The target is a CARD domain-containing protein from Bacillaceae, and the chain shown may be only one domain of it. CARD domains are small helical modules that typically mediate contacts between proteins.

Target sequence: MSSETKEKICAHSLIYRIEESIVVGDIMEAKRCAVDLLNSLRELERIQEKHRSQKRVDDIIQKLQENGVLVERVKKHVVLGS

The binder is a nanobody, a single antibody domain that reaches its target mainly through three loops, CDR1, CDR2 and CDR3. Residues are numbered sequentially along each chain.

Starting binder sequence: QVQLVESGGGSVQAGGSLRLSCAASGSTFRIFAMGWFRQAPGKEREGVAALLTRIGITYYANSVKGRFTVSLDNAKNTVYLQMNSLKPEDTALYYCAAIERPSPDPLDPGSVNYWGQGTQVTVSA

The predicted pose of the binder on its target:
């Protein structure tokens, strides 16, 4: 199970608990879960941006391979600063 | 205020099976996940298997995938660990655990709010 999927499951569970806590009048729990949900969504945004960046790198590598460039040399020059 | 009582530990030969049980009582309505952790001598406590009590999603350590199964009784107060194809490296003190707050990693010991006293599992070669 990917870290993105695990974080989505966590975020979904937090949404459910916010609703439940409001219904029973436990506003402190609802607020606590809202803070946790914001943090979970920030993590999801970071994961999605990481995936977009990796896809751009992979696309560059694929285009170079289609033009006969050896993958070993490309890996040395493309992967900088992650 | 959750109490966890494990049972089902024991000794078996490698390749054997055991089933652990954990009964939960007290204020269980806020439990996010229940599961099993283990600690071998000289090692840190590690997550083995966990189950989200509301939606039934399961998590397993890579070392036990395909051999161990976590499940929940319909009453949602008892979690089980079916351990098949046991190996000597599975020898450990097994702890039932309950997690109150949603977490992306229910196999992290830092997520656990309540621990059982543990039940010994010994697997001989």
């Amino acid at each position: 199970m990917s870290s993105e999927t695990k974080e989505k499951i966590c975020a979904h569970s937090l949404i459910y608990r916010i609703e439940e806590s409001i219904v029973v009048g436990d506003i402190m729990e609802a607020k606590r879960c809202a803070v946790d949900l914001l943090n979970s969504l920030r993590e999801l945004e970071r994961i999605q941006e990481k995936h977009r960046s990796q896809k751009r790198v992979d696309d560059i590598i694929q285009k170079l391979q289609e033009n006969g460039v050896l993958v070993e040399r490309v890996k040395k020059h493309v992967v900088l600063g992650s | 205020q959750v109490q966890l009582v494990e049972s089902g530990g024991g000794s078996v030969q490698a390749g054997g099976s055991l089933r652990l049980s954990c009964a939960a009582s007290g204020s269980t309505f806020r439990i996010f996940a229940m599961g099993w952790f283990r600690q071998a001598p000289g090692k840190e406590r590690e997550g083995v298997a966990a189950l989200l009590t509301r939606i039934g999603i399961t998590y397993y350590a890579n070392s036990v995938k395909g051999r161990f199964t976590v499940s929940l009784d319909n009453a949602k107060n008892t979690v089980y660990l079916q351990m098949n194809s046991l190996k000597p490296e599975d020898t450990a003190l097994y702890y039932c655990a309950a997690i109150e707050r949603p977490s992306p990693d229910p196999l992290d010991p830092g997520s656990v709010n309540y621990w059982g006293q543990g039940t010994q599992v010994t697997v001989s070669a």

The structures and outcomes here are all computed; nobody has measured binding.

The site is mostly helical and mixes charge with grease. Target residues Lys6, Arg17 and Arg32 are positive, Glu7, Glu29 and Asp36 are negative, and Ile9, Cys10, Leu14 and Tyr16 offer less polar surface. Asp26 sits in a loop nearby. In the starting model, binder Arg30 (CDR1) pairs with target Asp26 and Glu29, and its backbone hydrogen-bonds to target Arg17. Phe32 (CDR1) lies against Ser13. From CDR2, Arg54 covers Tyr16, Ile57 meets Ile9 and Tyr59 rests on Lys6. From CDR3, the Glu100 backbone hydrogen-bonds to Arg17, Arg101 forms salt bridges with Glu29 and Asp36, Pro102 nestles among Ser13, Leu14 and Arg17, and Pro104 covers Lys6, Glu7 and Cys10. This binder is the first template; a variant replaces it only when the prediction improves.

What happens with phenylalanine in place of Leu52 in CDR2 and arginine in place of Ser103 in CDR3? In the template, Leu52 only grazes target Ile9, and Ser103 only grazes Cys10.

Result: predicted affinity falls sharply, and the template stays. The model finds no dependable placement for this variant, so there are no new contacts to read. Both mutations add bulk, which may crowd the site, but the pair cannot show which one matters.

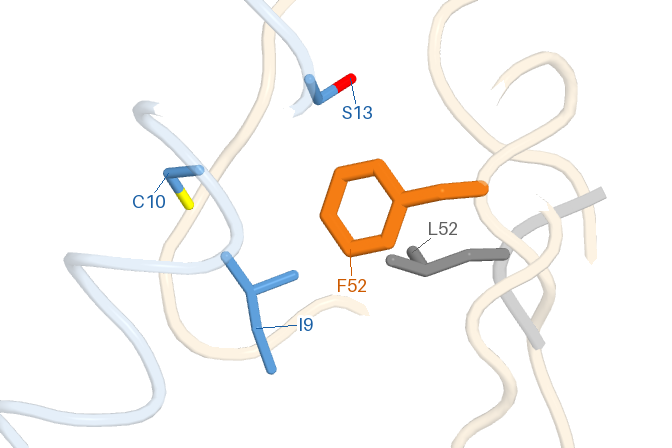
Close-up of phenylalanine in place of Leu52 near target Ile9, Cys10 and Ser13, with the old side chain gray, the new one orange and target residues blue. Dashes in these pictures mark polar contacts in a single prediction; the text goes by what most predictions agree on, which may be fewer bonds.

Can tyrosine in place of Arg30 and leucine in place of Tyr59 serve this site? Arg30 holds the salt bridges to target Asp26 and Glu29 plus the backbone hydrogen bond to Arg17, while Tyr59 lies on Lys6.

Result: the variant is far less likely to bind, by the model, and the template is kept. Its placement is too uncertain to assign contacts. Tyrosine lacks arginine's positive charge, so losing the salt bridges probably hurts, though the change at 59 may contribute.

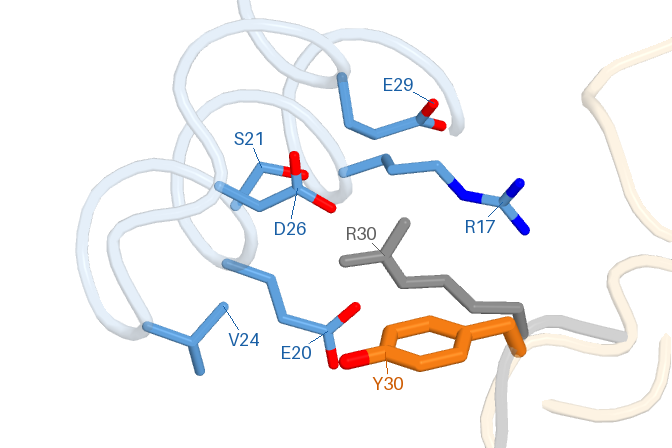
Tyrosine in place of Arg30, laid onto the earlier design's pose, with target Arg17, Glu20, Ser21, Val24, Asp26 and Glu29.

Now CDR3 alone: what do aspartate in place of Glu100 and lysine in place of Ser103 do? Glu100 gives target Arg17 a backbone hydrogen bond, and Ser103 skims Cys10.

Result: predicted affinity rises, and this variant becomes the template. The Asp100 backbone keeps its bond to Arg17, and Lys103 still only skims Cys10. Elsewhere, Tyr59 gains contact with target Met1, while Pro104 lets go of Lys6. These modest shifts do not clearly explain the gain, and the two mutations cannot be ranked against each other.

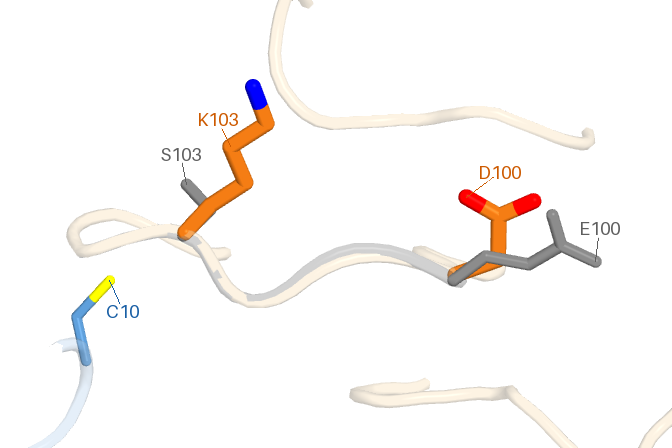
Aspartate in place of Glu100 and lysine in place of Ser103, with target Cys10.

How much does the long side chain at position 54 in CDR2 matter? The mutation is valine in place of Arg54, which in this template both hydrogen-bonds to target Tyr16 and lies against it.

Result: much less likely to bind, by the model; the template holds. Val54 makes no steady contact with the target, and Arg101 loses its salt bridge with Glu29. Valine is shorter and uncharged, so it probably cannot replace arginine's hold on Tyr16.

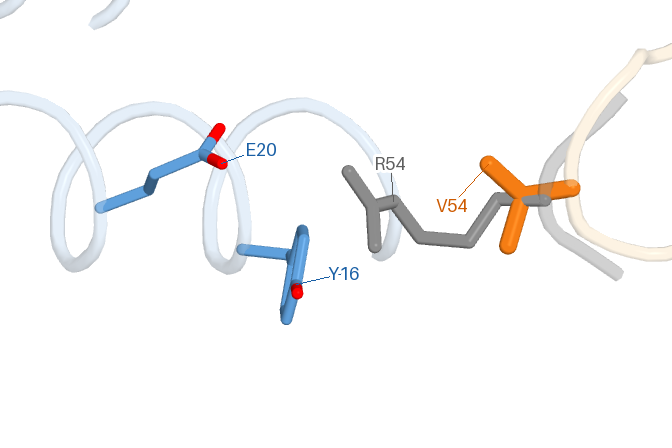
Valine in place of Arg54, with target Tyr16 and Glu20.

What about proline in place of Phe29? This CDR1 residue sits at the rim of the interface, where it just reaches target Glu20.

Result: predicted affinity is essentially unchanged, so the template is not replaced. Pro29 has no steady contact with the target. The likely reason is that Phe29 contributes little to begin with.

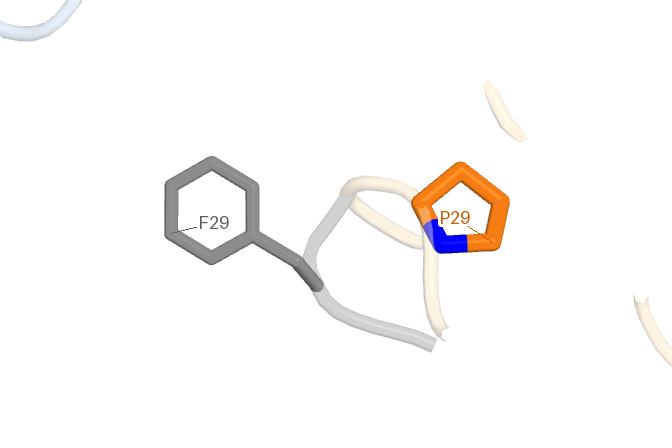
Proline in place of Phe29, with the old binder laid onto the new pose and no target residue close enough to be drawn.

Phenylalanine in place of Leu52 returns, this time with valine in place of Asp100. Leu52 still has only its light touch on target Ile9; Asp100 supplies the backbone hydrogen bond to Arg17. Does this pairing work?

Result: predicted affinity drops a long way, and the template remains. Again the model offers no trustworthy placement. Phe52 has now been present in two large falls, which fits the idea that its extra bulk is unwelcome, but it has never been tested alone.

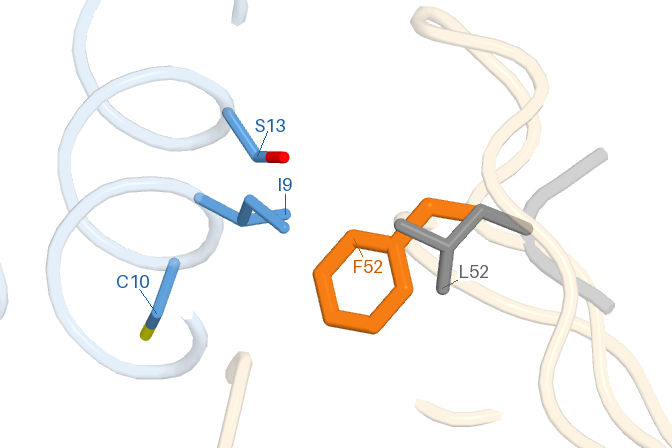
Phenylalanine in place of Leu52, with target Ile9, Cys10 and Ser13.

Does the exact shape of a greasy side chain matter at position 57? Leucine in place of Ile57 tests it, at a CDR2 residue that lies against target Ile9.

Result: no real change in predicted affinity, and the template stays. Leu57 keeps the contact with Ile9 and adds one with Met1. The two side chains are similarly sized and both hydrophobic, which probably explains why they are interchangeable here.

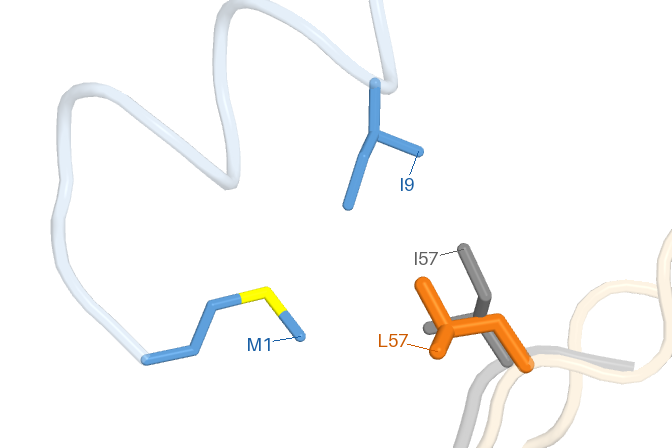
Leucine in place of Ile57, with target Met1 and Ile9.

Next come two CDR3 mutations together: valine in place of Arg101 and serine in place of Pro104. Arg101 pairs with target Glu29 and Asp36 and lies along Arg32, despite like charges close by at Arg17 and Arg32. Pro104 covers Glu7 and Cys10. Can the interface spare them?

Result: by the model, binding becomes far less likely, and the template is retained. No reliable placement emerges. Valine cannot form arginine's salt bridges, a plausible cause, but this variant alone does not separate 101 from 104.

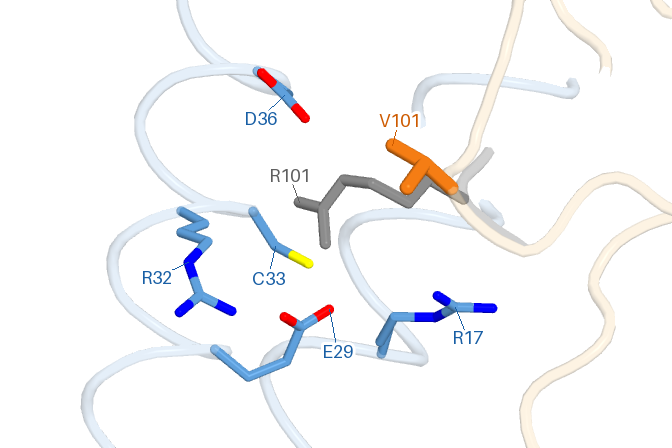
Valine in place of Arg101, laid onto the earlier design's pose, with target Arg17, Glu29, Arg32, Cys33 and Asp36.

Back in CDR2, what does lysine in place of Ile55 do? The isoleucine has only a glancing contact with target Ile9.

Result: predicted affinity rises, and Lys55 joins the template. The new side chain makes only a slight contact, now with His12. So light a touch explains little; perhaps a polar side chain simply suits this sparsely covered spot better than a greasy one.

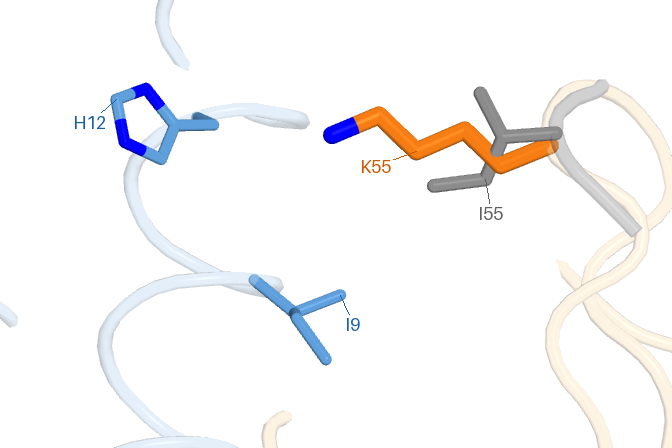
Lysine in place of Ile55, with target Ile9 and His12.

Can uncharged side chains take over from two arginines? The mutations are methionine in place of Arg54, which lies on target Tyr16, and asparagine in place of Arg101, which pairs with Glu29 and Asp36 and rests on Arg32.

Result: a steep fall in predicted affinity; the template is unchanged. Met54 still covers Tyr16, and Asn101 hydrogen-bonds to Arg32 while staying against it. But the salt bridges from 101 are gone, as is the one between Arg30 and Asp26. Lost charge pairing is the likelier problem, although the mutations came together.

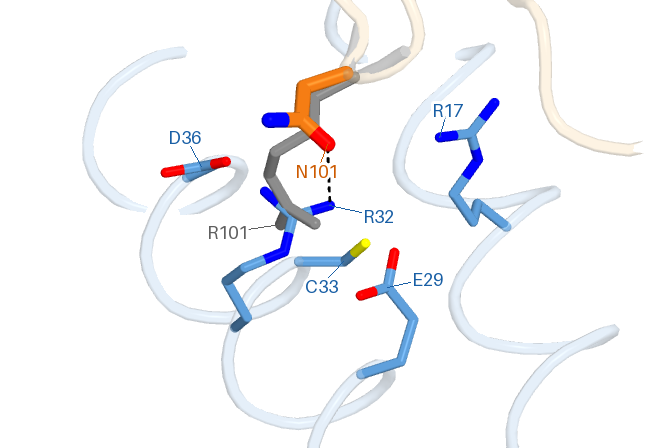
Asparagine in place of Arg101, with target Arg17, Glu29, Arg32, Cys33 and Asp36.

Position 101 can also be tested by itself. What if isoleucine stands in place of Arg101, giving up its pairing with target Glu29 and Asp36 but also its closeness to the like-charged Arg17 and Arg32?

Result: the variant is much less likely to bind, by the model, so the template stands. The model cannot place it with confidence. With no other mutation present, the fall belongs to this one, and the missing positive charge is the probable reason.

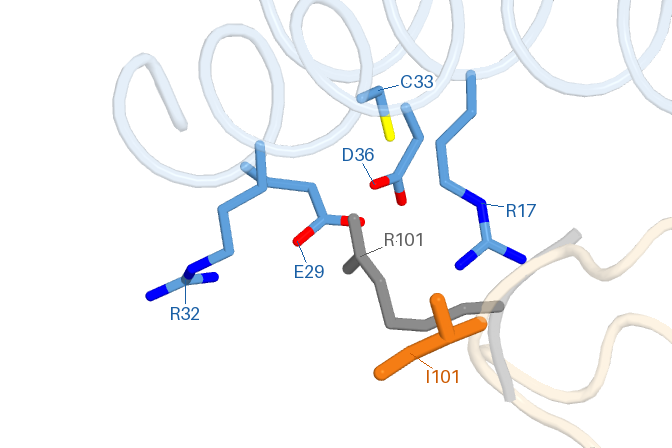
Isoleucine in place of Arg101, laid onto the earlier design's pose, with target Arg17, Glu29, Arg32, Cys33 and Asp36.

What does glycine in place of Pro102 do? This CDR3 proline sits against target Ser13, Leu14 and Arg17.

Result: predicted affinity falls, plainly though less drastically than in the variants just above, and the template is kept. The binder shifts on the target. Gly102 makes a backbone hydrogen bond to Asp36, Phe29 packs against Glu20, and the Ile31 backbone bonds to Arg17. In exchange, the backbone bonds from Arg30 and Asp100 to Arg17 disappear, Tyr59 leaves Lys6, and Arg30 comes near the like-charged Arg32. Glycine has no side chain to fill proline's place, which may be what lets the binder move.

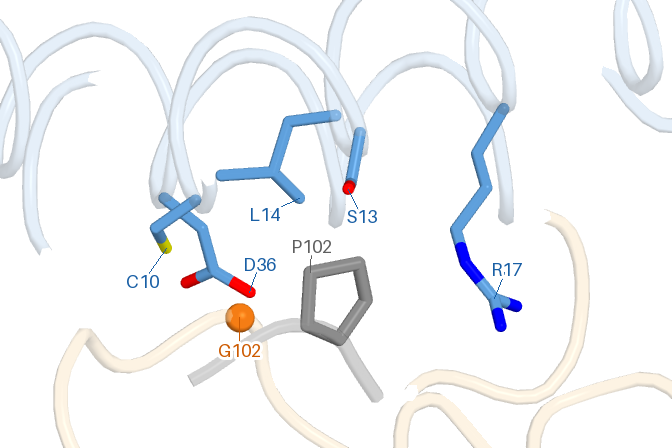
Glycine in place of Pro102, with target Cys10, Ser13, Leu14, Arg17 and Asp36.

Consider leucine in place of Arg30 with tryptophan in place of Tyr59. Arg30 pairs with target Asp26 and Glu29 and bonds to Arg17 through its backbone; Tyr59 touches Met1 and Lys6. Does grease serve as well?

Result: predicted affinity falls heavily, and the template survives. The Leu30 backbone keeps its bond to Arg17, but both salt bridges vanish. Trp59 holds Met1 and loses Lys6, while Arg54 gains a hydrogen bond to Tyr16. Leucine's lack of charge is a likely cause, with the share due to Trp59 unknown.

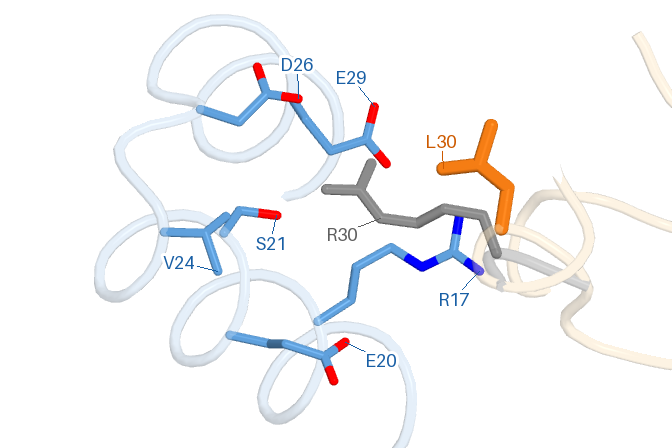
Leucine in place of Arg30, with target Arg17, Glu20, Ser21, Val24, Asp26 and Glu29.

Might a large aromatic ring do at position 101? Here tryptophan stands in place of Arg101, the residue that pairs with target Glu29 and Asp36 and lies on Arg32.

Result: far less likely to bind, by the model; the template does not change. Once more there is no dependable placement. Tryptophan brings size but no positive charge, so bulk alone probably cannot make up for the lost pairing.

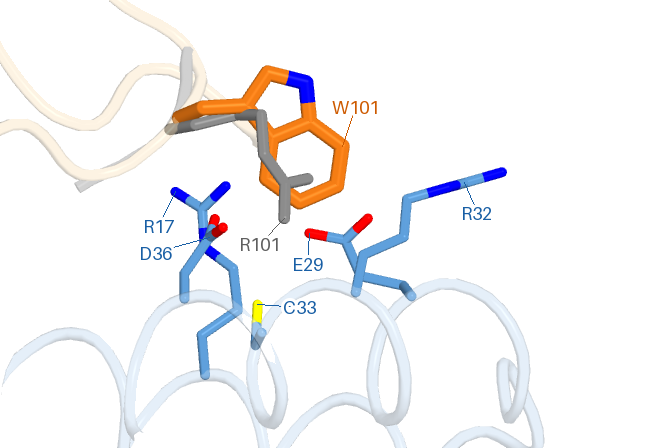
Tryptophan in place of Arg101, laid onto the earlier design's pose, with target Arg17, Glu29, Arg32, Cys33 and Asp36.

Two lightly engaged residues change next: glutamate in place of Ile31 in CDR1 and glutamine in place of Asp105 in CDR3. Ile31 brushes target Arg17, and Asp105 brushes Lys6. Is there room for improvement here?

Result: predicted affinity declines severely, and the template stays. Glu31 finds no steady contact, and Gln105 still just brushes Lys6. Phe29 gains contacts with Arg17, Ser21 and Val24, but Arg30 loses its salt bridges with Asp26 and Glu29. A new negative charge beside Arg30 may disturb that pairing, though Gln105 could also play a part.

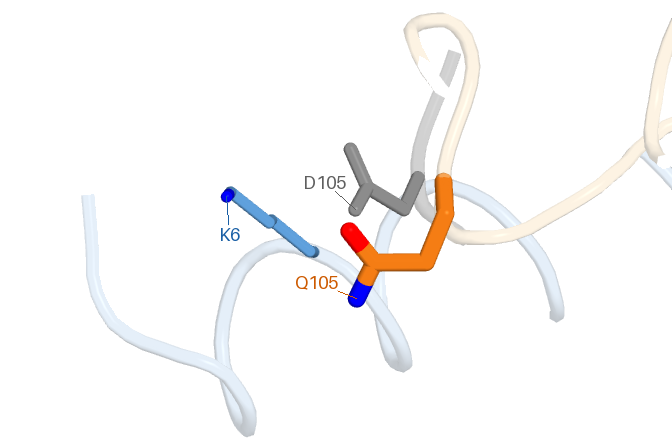
Glutamine in place of Asp105, with target Lys6.

What follows from tryptophan in place of Phe32 and methionine in place of Lys103? Phe32 lies against target Ser13, and Lys103 just meets Cys10.

Result: the model rates binding far less likely, and the template is kept. It gives no placement worth interpreting. Tryptophan is larger than phenylalanine and may not fit against Ser13, but losing the lysine could matter too.

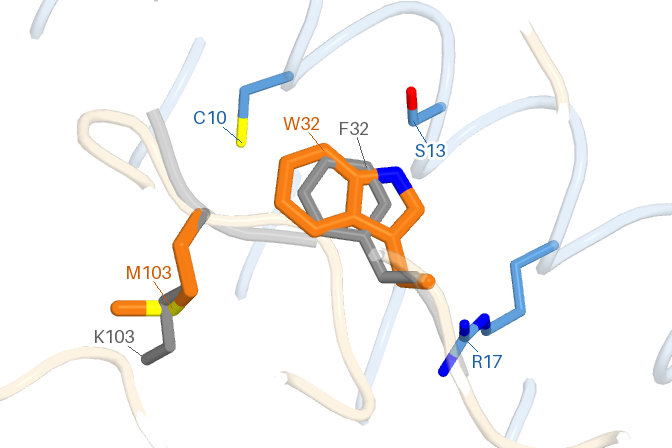
Tryptophan in place of Phe32 and methionine in place of Lys103, laid onto the earlier design's pose, with target Cys10, Ser13 and Arg17.

Valine in place of Arg101 was seen earlier beside a change at 104. What does it do alone, with Pro104 intact and only the contacts to target Glu29, Asp36 and Arg32 at stake?

Result: predicted affinity again falls far, and the template holds. No confident arrangement appears. Removing arginine's charge therefore seems enough for a large loss by itself, which leaves the effect of serine at 104 unknown.

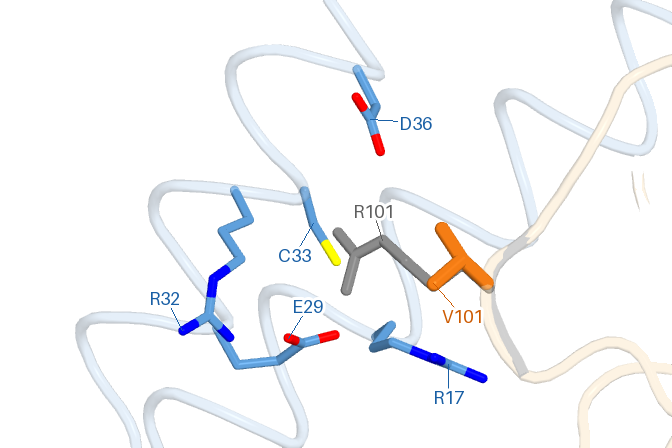
Valine in place of Arg101, laid onto the earlier design's pose, with target Arg17, Glu29, Arg32, Cys33 and Asp36.

Finally, does position 55 need lysine's length and charge? Serine in place of Lys55 removes both, along with the slight contact to target His12.

Result: predicted affinity stays about level, so the template keeps its lysine. Ser55 has no steady contact with the target. Serine is also polar, which fits the idea that this spot accepts polar side chains without needing a particular contact.

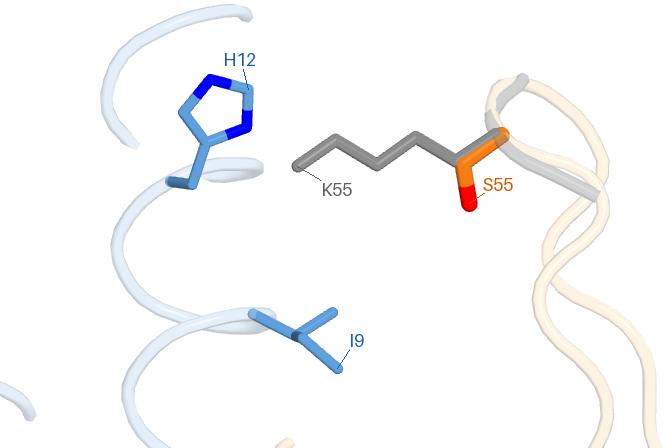
Serine in place of Lys55, with target Ile9 and His12.

The best design overall is thus the template carrying Asp100, Lys103 and Lys55. Its predicted affinity is far above that of the starting binder, though the model is only moderately confident in the interface.

Final binder sequence: QVQLVESGGGSVQAGGSLRLSCAASGSTFRIFAMGWFRQAPGKEREGVAALLTRKGITYYANSVKGRFTVSLDNAKNTVYLQMNSLKPEDTALYYCAAIDRPKPDPLDPGSVNYWGQGTQVTVSA

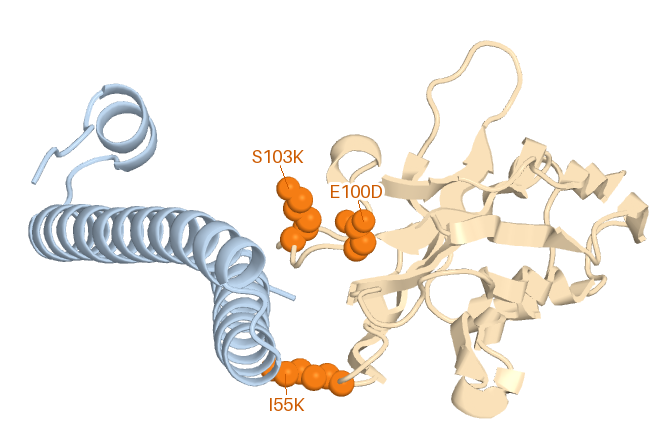
The whole final complex, with the target pale blue, the binder pale orange and the side chains that differ from the start shown as orange spheres.

What does this target want from a binder? The predictions favor, above all, a positive side chain at 101, facing target Glu29 and Asp36: valine, isoleucine and tryptophan each fail there alone, and asparagine fails in company. Arginine at 30, paired with Asp26 and Glu29, looks similarly valuable, though its replacements always came with a second mutation. At 54, arginine covers Tyr16 and valine is a poor substitute. Proline at 102 helps hold the binder in place, and glycine there is best avoided.

Position 57 wants a medium-sized greasy side chain against Ile9, and isoleucine or leucine will do. Position 55 favors lysine over isoleucine and tolerates serine, while 29 is forgiving. Aspartate at 100 with lysine at 103 is favored as a pair. Be wary of phenylalanine at 52, tryptophan at 32 and glutamate at 31, remembering that none was tested alone. The broad lesson is to match the target's acidic residues with positive charge first, and to adjust the lightly touching rim afterwards.